# Supplementary Note: Sequential Substitutions in a Nanobody Against the Gaiavirus Minor Tail Protein

The target is the minor tail protein of Gaiavirus.

Target sequence: MRTRTLEVIAPITPDMEVDVLRWLNRESFEIMAEDRGLMVIDYIETELDPKTISRESRELMPDARWVEFKVVCKYQPEIEELLNQHLGRQDD

Starting nanobody, numbered sequentially along the chain as the target is: EVQLVESGGGLVQAGESLRLSCAASGSLSGVILIGWYRQPPGKQREGVAAIVLGLFTNYAESVKGRFAISKANAKNTVYLQMNSLRPEDTAVYYCKVITSLGPYWGQGTQVTVSS

In silico complex, binder last:
């Protein structure tokens, strides 16, 4: 079994709350991960201090909360190549 | 900034297939969500299918098993394969991308399914 962390920083605005409830939550990631042969073993949301976000991004979306999503997955080595193709890079 | 251009819409008969394309400017790597939404005549825009964190796919219940979302990273393009089309699928279809800089929408492409 191999492990990979998928992480992204997202601006969460009022109009994105529907997307968060539908697709950006632990339960949704667990369901979607099973379709790809992945098992979610950890899920972390961290609200970031706006001062750590670029001034340009904050000015474009002054009402956004900034959340870092980390999804930690386990998977069989056989899917490594397919996973890298989807993500567009390789991690060691 | 991301620009999105949809194509592939049209008029088809019920039971037929269409493939929509959404060409993006810039890289699709690092995108939080890219997906398809639709607005049926006289109704609110609704989510259809999405790729989340460049890997995970999700679908509206009404299209599961009939529609398939995919992407070609080398072409910076996202596709929606729509099979077994029904008159209820008639709508303007929009591509949406969410990045760290916010959401972006395409202009829309009309899909009309006649019985």
């Amino acid at each position: 079994m191999r492990t990979r962390t998928l992480e992204v920083i997202a601006p969460i605005t009022p109009d994105m709350e529907v997307d968060v409830l539908r697709w950006l939550n632990r339960e949704s990631f667990e369901i979607m991960a099973e379709d790809r042969g992945l098992m979610v073993i950890d899920y972390i949301e961290t609200e970031l201090d706006p001062k750590t976000i670029s001034r340009e991004s904050r000015e474009l979306m002054p009402d956004a909360r900034w959340v870092e999503f980390k999804v930690v997955c386990k998977y069989q080595p056989e899917i490594e190549e397919l996973l890298n193709q989807h993500l567009g890079r390789q991690d060691d | 900034e991301v620009q999105l251009v949809e194509s592939g819409g049209g008029l088809v008969q019920a039971g037929e297939s269409l493939r929509l394309s959404c060409a993006a400017s810039g890289s699709l790597s690092g995108v939080i969500l890219i997906g398809w939404y639709r607005q049926p005549p006289g109704k609110q825009r609704e989510g259809v299918a999405a790729i989340v964190l460049g890997l995970f796919t999700n679908y509206a219940e009404s299209v599961k098993g009939r529609f398939a979302i995919s992407k070609a990273n080398a072409k910076n393009t996202v596709y929606l394969q729509m099979n077994s089309l029904r008159p209820e699928d008639t709508a303007v279809y929009y591509c949406k991308v969410i990045t760290s800089l916010g959401p972006y929408w395409g202009q829309g492409t009309q899909v009309t399914v006649s019985s």

No experimental measurements were used; the structures and all binding effects described here are computational predictions.

## Round 1: N58→G

As a variant of the running best, here the starting design, N58→G is predicted to be a stronger binder of the target, and it becomes the new running best. Position 58 lies in CDR2. The starting complex is not modelled with enough confidence to say what N58 does there. In the new model, G58 makes only light contact with the target's W23 and M32. A plausible reading is that losing a polar side chain suits these two largely apolar neighbors, though the missing earlier pose leaves this open.

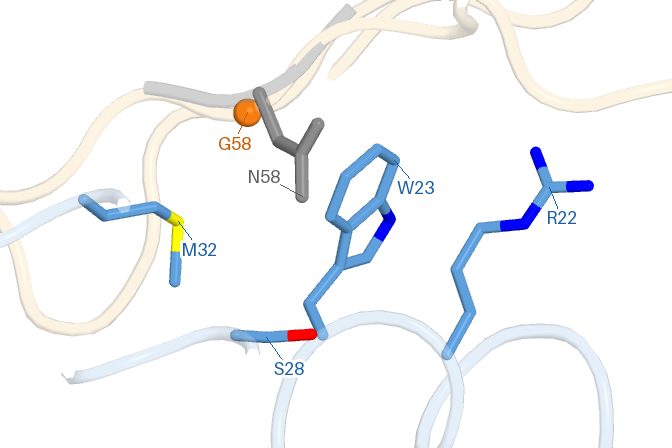
Close-up of N58→G, with the old side chain in gray, the new one in orange and the target's R22, W23, S28 and M32 in blue. Each close-up shows one of several predicted models, with close polar atoms joined by dashes; the description keeps to bonds found in a majority of the models.

## Round 2: F56→I

The F56→I variant, modelled in complex with the target, is seemingly a weaker binder, so the running best keeps F56. In that design F56, in CDR2, sits in an apolar pocket formed by the target's L6, F29, M32, A33 and L38. The variant yields no reliable pose, so the contacts of I56 are unknown. Isoleucine is still apolar but smaller and not aromatic, and it probably fills this pocket less completely.

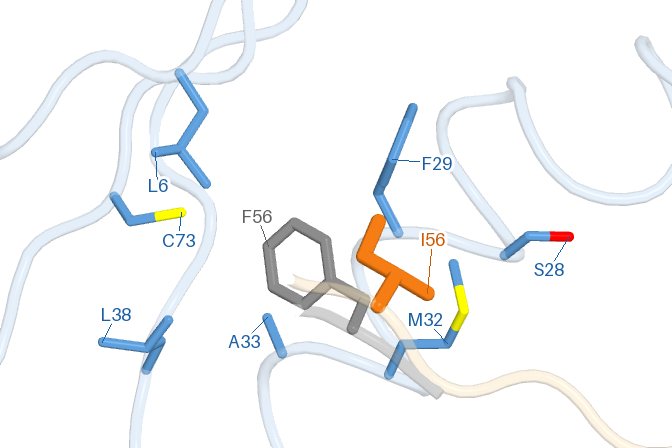
Close-up of F56→I, the variant laid onto the earlier design's pose, with the target's L6, S28, F29, M32, A33, L38 and C73.

## Round 3: T99→S and S100→V

If T99→S and S100→V are made together in this binder, predicted binding to the target goes up, and the pair is carried forward. Both positions are in CDR3. Residue 99 touches the target's P11 lightly before and after, and as serine it also reaches M61. Residue 100 changes more: S100 has only loose contacts, with I9, P11, S57, M61 and W66, whereas V100 rests against W66 and hydrogen-bonds to S57 through its own backbone. Apolar valine probably suits the aromatic W66 better than serine does, but the two substitutions are not separated here.

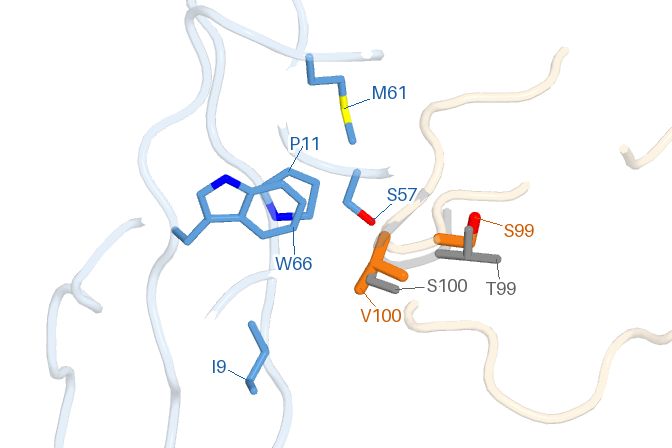
Close-up of T99→S and S100→V, with the target's I9, P11, S57, M61 and W66.

## Round 4: I32→D and F56→M

As a result of I32→D and F56→M, much of the predicted affinity toward the target is lost, and the running best is unchanged. I32, in CDR1, lies against the target's V8 and A10, while F56 fills the pocket around F29 and M32 described in round 2. With both replaced, the model no longer places the binder confidently, so no new contacts can be read. A likely contributor is the negative charge of D32 facing apolar residues, but the round cannot say how much of the loss belongs to M56.

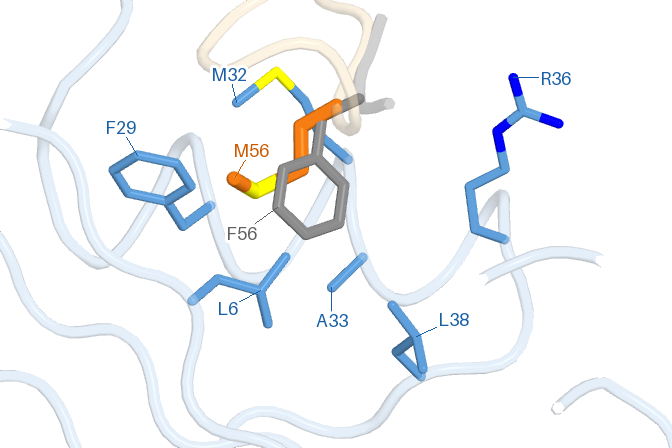
Close-up of F56→M, the variant laid onto the earlier design's pose, with the target's L6, F29, M32, A33, R36 and L38.

## Round 5: T57→K and Y59→S

Assessed with T57→K and Y59→S together, the binder is predicted to underperform the running best by a wide margin, and neither substitution is kept. Both residues are in CDR2 and their contacts are modest: T57 grazes the target's M32, and Y59 grazes W23. The variant has no dependable pose. Such light contacts do not by themselves account for so large a drop. One possibility is that a charged lysine is poorly placed beside apolar M32, but the contribution of losing the Y59 ring remains unresolved.

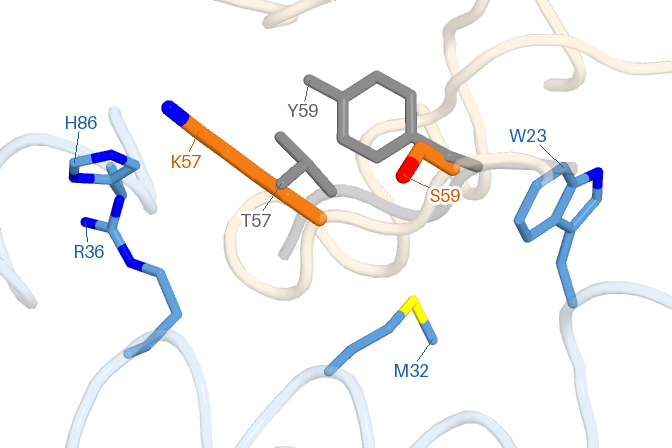
Close-up of T57→K and Y59→S, with the target's W23, M32, R36 and H86.

## Round 6: V52→L and G58→P

As a variant of the running best, the design with V52→L and G58→P is predicted to be a weaker binder of the target, and it is set aside. Both changes are in CDR2. V52 lies against the target's F29 and M32; L52 turns instead to L24. P58 gains firmer contact with W23 and M32 than G58 has. Elsewhere, the binder's Y37 and K96 both exchange the target's D19 for E17, and L55 picks up R36. These exchanges suggest that the binder settles in a slightly different position, one in which the extra contact from proline does not compensate.

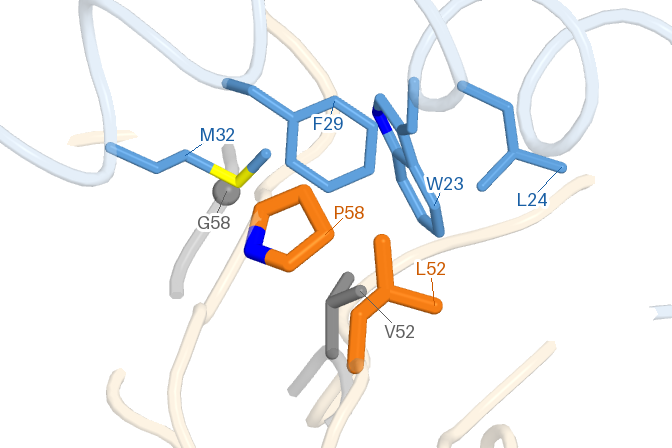
Close-up of V52→L and G58→P, with the target's W23, L24, F29 and M32.

## Round 7: G58→N and V100→S

The variant carrying G58→N and V100→S, modelled in complex with the target, is seemingly a weaker binder, and the running best stands. Each substitution restores the residue of the starting design, one in CDR2 and one in CDR3. G58 has light contact with the target's W23 and M32; V100 rests against W66 and holds S57 through a backbone hydrogen bond. The variant's pose is too uncertain to show what replaces them. The result agrees with round 1, where glycine is favored over asparagine at 58, but it does not show which reversal matters more.

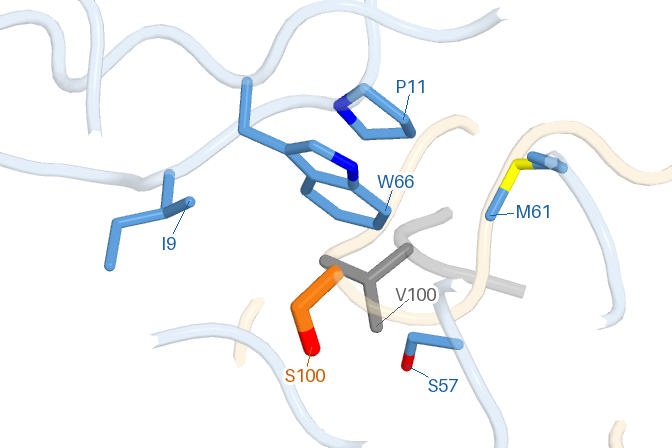
Close-up of V100→S, with the target's I9, P11, S57, M61 and W66.

## Round 8: I32→L and L101→Y

If I32→L and L101→Y are made in this binder, predicted binding to the target goes up, and both are carried forward. In CDR1, I32 lies against the target's V8 and A10; L32 keeps these and adds L24 and F69. In CDR3, L101 gives up its contacts with E56 and L60, leaving Y101 only a light one with M61. Nearby in CDR2, L53 gains V71 and L55 gains L6, while V52 loses M32. Leucine is as apolar as isoleucine but differently branched, which may let it reach more of this greasy surface. The share due to Y101 is unknown.

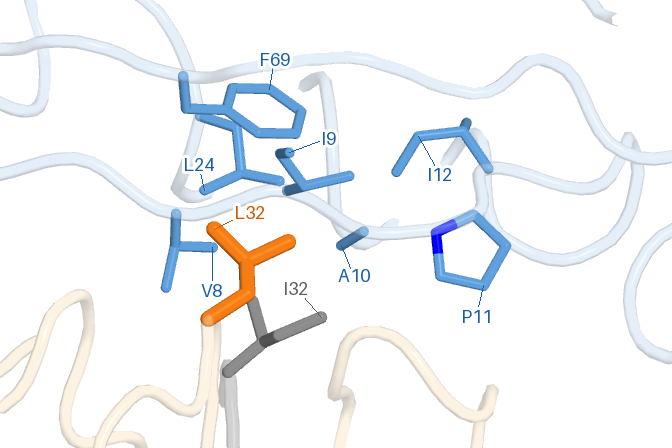
Close-up of I32→L, with the target's V8, I9, A10, P11, I12, L24 and F69.

## Round 9: G30→A and G58→N

As a result of G30→A and G58→N, predicted affinity toward the target is lost, and heavily; the running best does not change. Residue 30, in CDR1, has the same slight contact with the target's V8 as glycine or alanine. N58 actually leans more closely on W23 and M32 than G58 does. The losses appear elsewhere: the binder's Y37 no longer hydrogen-bonds to D19, and I98 leaves M16. More contact at position 58 may therefore come at the expense of the surrounding fit, although the effect of A30 is not isolated.

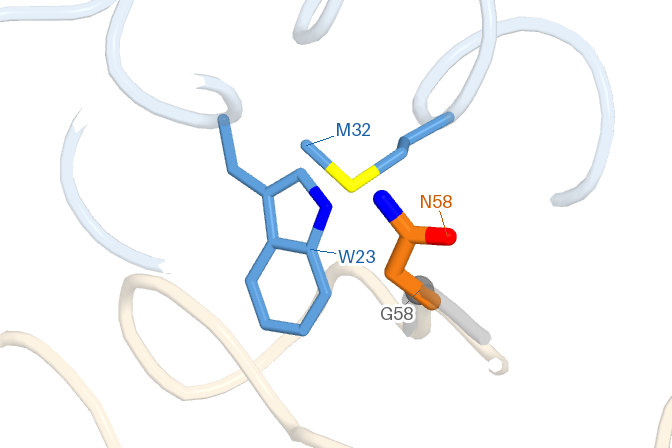
Close-up of G58→N, with the target's W23 and M32.

## Round 10: L32→F and G102→Y

Assessed with L32→F and G102→Y, the binder is predicted to underperform the running best, which is retained. F32 in CDR1 keeps all four of L32's partners on the target: V8, A10, L24 and F69. In CDR3, G102 touches P11 and M61 lightly, while Y102 settles firmly against M61. Against this, L53 loses V71 and L55 loses L6, the two contacts that appeared in round 8. The added bulk of one or both aromatic residues may disturb the neighboring CDR2 loop.

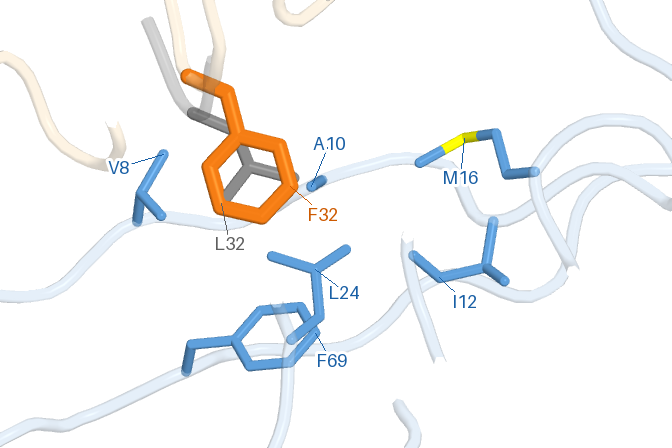
Close-up of L32→F, with the target's V8, A10, I12, M16, L24 and F69.

## Round 11: Y101→V

As a variant of the running best, Y101→V is predicted to be an equally effective binder of the target; with no advantage shown, Y101 stays. The position is in CDR3, and either residue has only a passing contact with the target's M61. Because so little of the side chain meets the target, exchanging an aromatic residue for a small apolar one plausibly costs nothing. It also suggests that a tyrosine ring is not essential at 101.

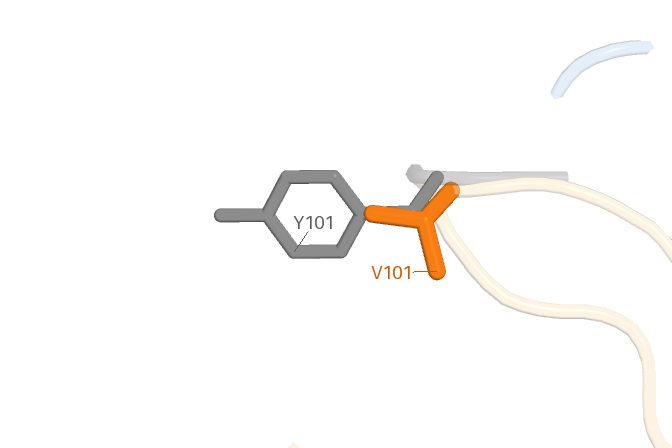
Close-up of Y101→V, where no target residue is close enough to be drawn.

## Round 12: F56→E and T57→L

The variant with F56→E and T57→L, modelled in complex with the target, is seemingly a much weaker binder, and it is not kept. F56 occupies the apolar pocket of the target's L6, F29, M32, A33 and L38, and T57 beside it touches M32 and R36 lightly. No trustworthy pose is found for the variant, so neither new residue can be assigned contacts. A negatively charged glutamate is a poor match for a pocket of this kind, which is the likeliest reason, though L57 could also contribute.

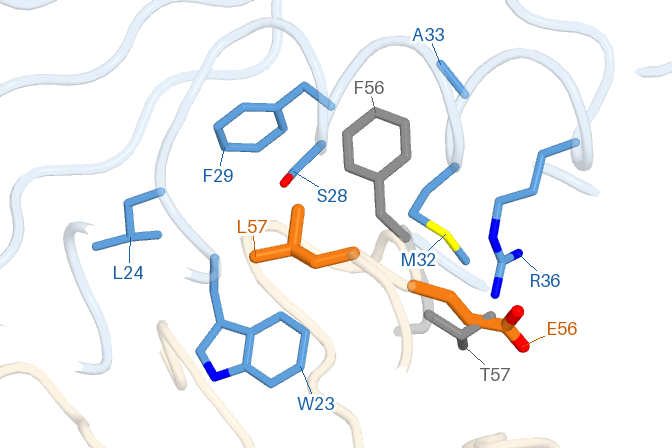
Close-up of F56→E and T57→L, with the target's W23, L24, S28, F29, M32, A33 and R36.

## Round 13: V52→I and V100→S

If V52→I and V100→S are made in this binder, predicted binding to the target goes up, and the pair defines the new running best. In CDR2, V52 reaches only the target's F29, whereas I52 lies against W23, F29 and M32. In CDR3, V100 has loose contacts with I9, A10, P11 and W66; S100 replaces them with a side-chain hydrogen bond to the backbone of I9. The slightly larger isoleucine probably covers more of the apolar surface. Serine at 100 accompanies a weaker prediction in round 7 and a stronger one here, so its own effect depends on context or is masked by its partners.

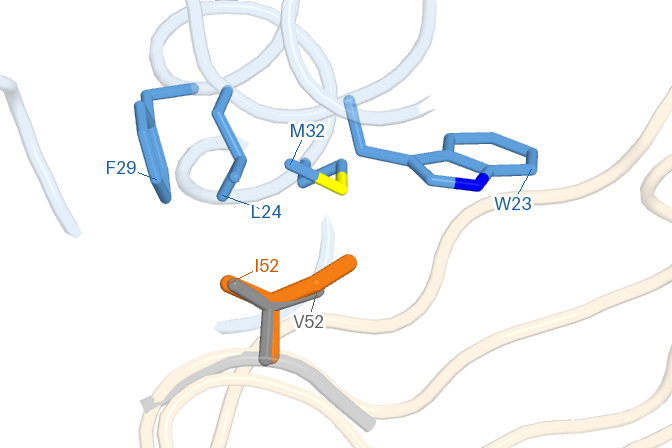
Close-up of V52→I, with the target's W23, L24, F29 and M32.

## Round 14: V31→I and G54→E

As a result of V31→I and G54→E, predicted affinity toward the target is neither gained nor lost, and the running best remains as it is. Residue 31, in CDR1, brushes the target's V8 as valine or isoleucine. Residue 54, in CDR2, brushes H86 and L87 as glycine or glutamate. Both positions seem to lie at the margin of the interface, where even a new charge changes little.

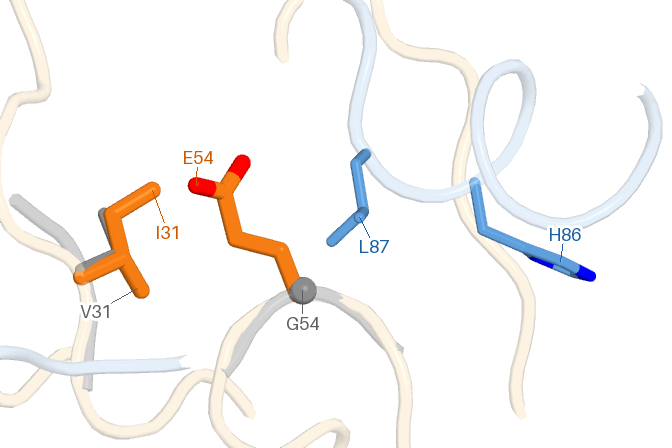
Close-up of V31→I and G54→E, with the target's H86 and L87.

## Round 15: S29→F and G54→E

Assessed with S29→F and G54→E, the binder is predicted to perform like the running best, and neither change is adopted. Residue 29, in CDR1, has no lasting contact with the target in either form, so a large aromatic side chain there finds nothing to hold. E54 again only brushes H86 and L87. The binder's framework residue N73 gains a side-chain hydrogen bond to the backbone of Q85, with no visible benefit to the prediction.

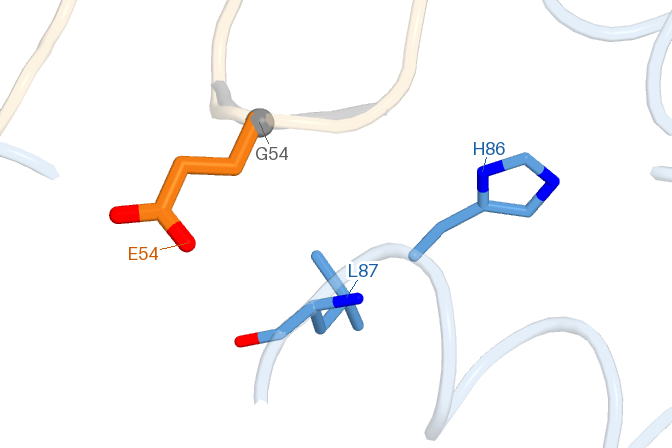
Close-up of G54→E, with the target's H86 and L87.

## Round 16: L55→W and P103→D

As a variant of the running best, the design with L55→W and P103→D is predicted to be a far weaker binder of the target, and it is rejected. L55, in CDR2, lies against the target's L6, R36, L83 and H86 and hydrogen-bonds to R36 through its backbone. W55 keeps that bond, loses L6, and adds L38 and L82. In CDR3, residue 103 stays against M16 as proline or aspartate. The contact lists therefore do not explain the size of the loss. A charge placed against apolar M16 is one candidate, and the bulk of tryptophan cannot be excluded.

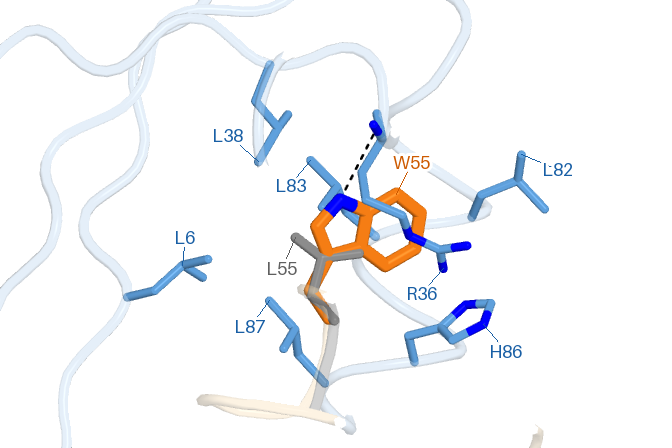
Close-up of L55→W, with the target's L6, R36, L38, L82, L83, H86 and L87.

## Round 17: L33→D

The L33→D variant, modelled in complex with the target, is seemingly a much weaker binder, and L33 is kept. This CDR1 leucine lies against the target's W23. With aspartate the pose is no longer reliable, and no contact can be assigned to D33. Since this is the only change, the predicted loss belongs to position 33 itself, most likely because a charged side chain replaces an apolar one beside an aromatic ring.

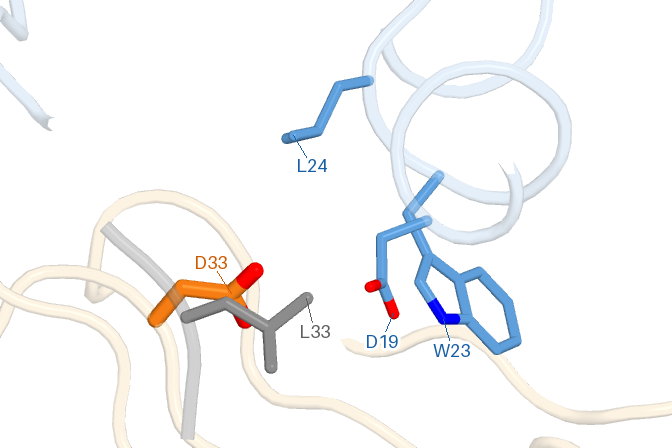
Close-up of L33→D, the variant laid onto the earlier design's pose, with the target's D19, W23 and L24.

## Round 18: K96→R

If K96→R is made in this binder, predicted binding to the target stays put, and K96 is retained. K96, in CDR3, forms a salt bridge with the target's D19. R96 carries the same positive charge, yet in the model it gives up the salt bridge and only skims M16. The unchanged outcome suggests that this one ionic contact is not decisive in the prediction.

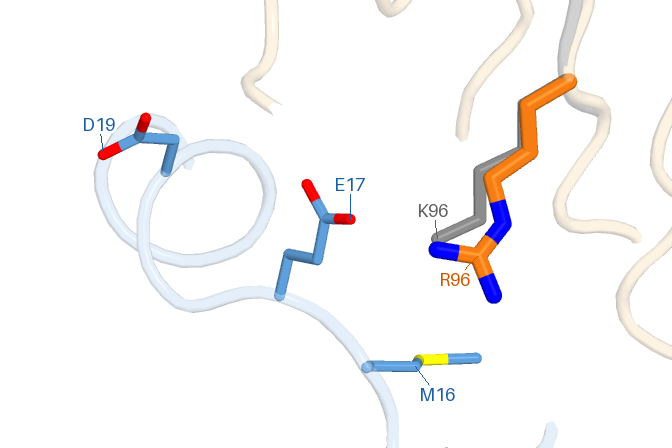
Close-up of K96→R, with the target's M16, E17 and D19.

## Overall best design

The overall best is the design from round 13, predicted to be far better than the starting one. It differs from the start by I32→L, V52→I, N58→G, T99→S and L101→Y; position 100 is serine again. Its interface is modelled with moderate confidence.

Final design: EVQLVESGGGLVQAGESLRLSCAASGSLSGVLLIGWYRQPPGKQREGVAAIILGLFTGYAESVKGRFAISKANAKNTVYLQMNSLRPEDTAVYYCKVISSYGPYWGQGTQVTVSS

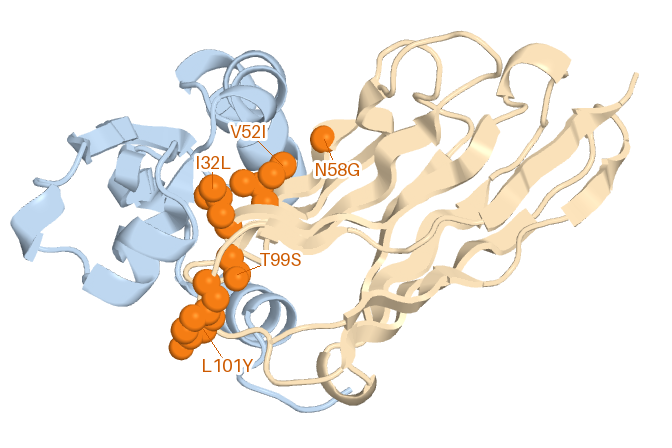
The whole final complex, with the target in pale blue, the binder in pale orange and the side chains that differ from the start as orange spheres.

## What this target wants from a binder

The predictions favor an apolar center built from CDR1 and CDR2. F56 is its clearest anchor, set among the target's L6, F29, M32, A33, L38 and V71. Isoleucine alone is predicted to weaken binding there, and methionine or glutamate does so strongly in paired changes. A large aromatic side chain is the safest choice.

Around it, L33 should stay apolar against W23, since aspartate alone is predicted to be very costly. Position 32 favors leucine, facing A10, L24 and F69; aspartate and phenylalanine there both appear in weaker designs, though never alone. Position 52 appears to suit isoleucine, which covers W23, F29 and M32, while leucine accompanies a loss. L53 and L55 complete this surface; L53 is never varied, and tryptophan at 55 is tested only alongside another change.

At 58, glycine is predicted to be better than asparagine in a direct comparison. Later pairs containing asparagine or proline also do worse, even when those residues touch the target more. Extra contact at one position is no guarantee of a better overall fit.

Polar contacts frame this center. Y37 and K96 meet D19, K71 and N73 hydrogen-bond to the backbone of H86, and S100 does the same to I9. They are reasonable to keep, but K96→R is predicted to be neutral, and serine at 100 has a mixed record.

The edge is more forgiving. Position 101 accepts tyrosine or valine, and changes at 29, 31 and 54 leave the prediction about level. Above all, the predictions advise against placing acidic side chains in the apolar center, and against assuming that bulkier residues will improve it.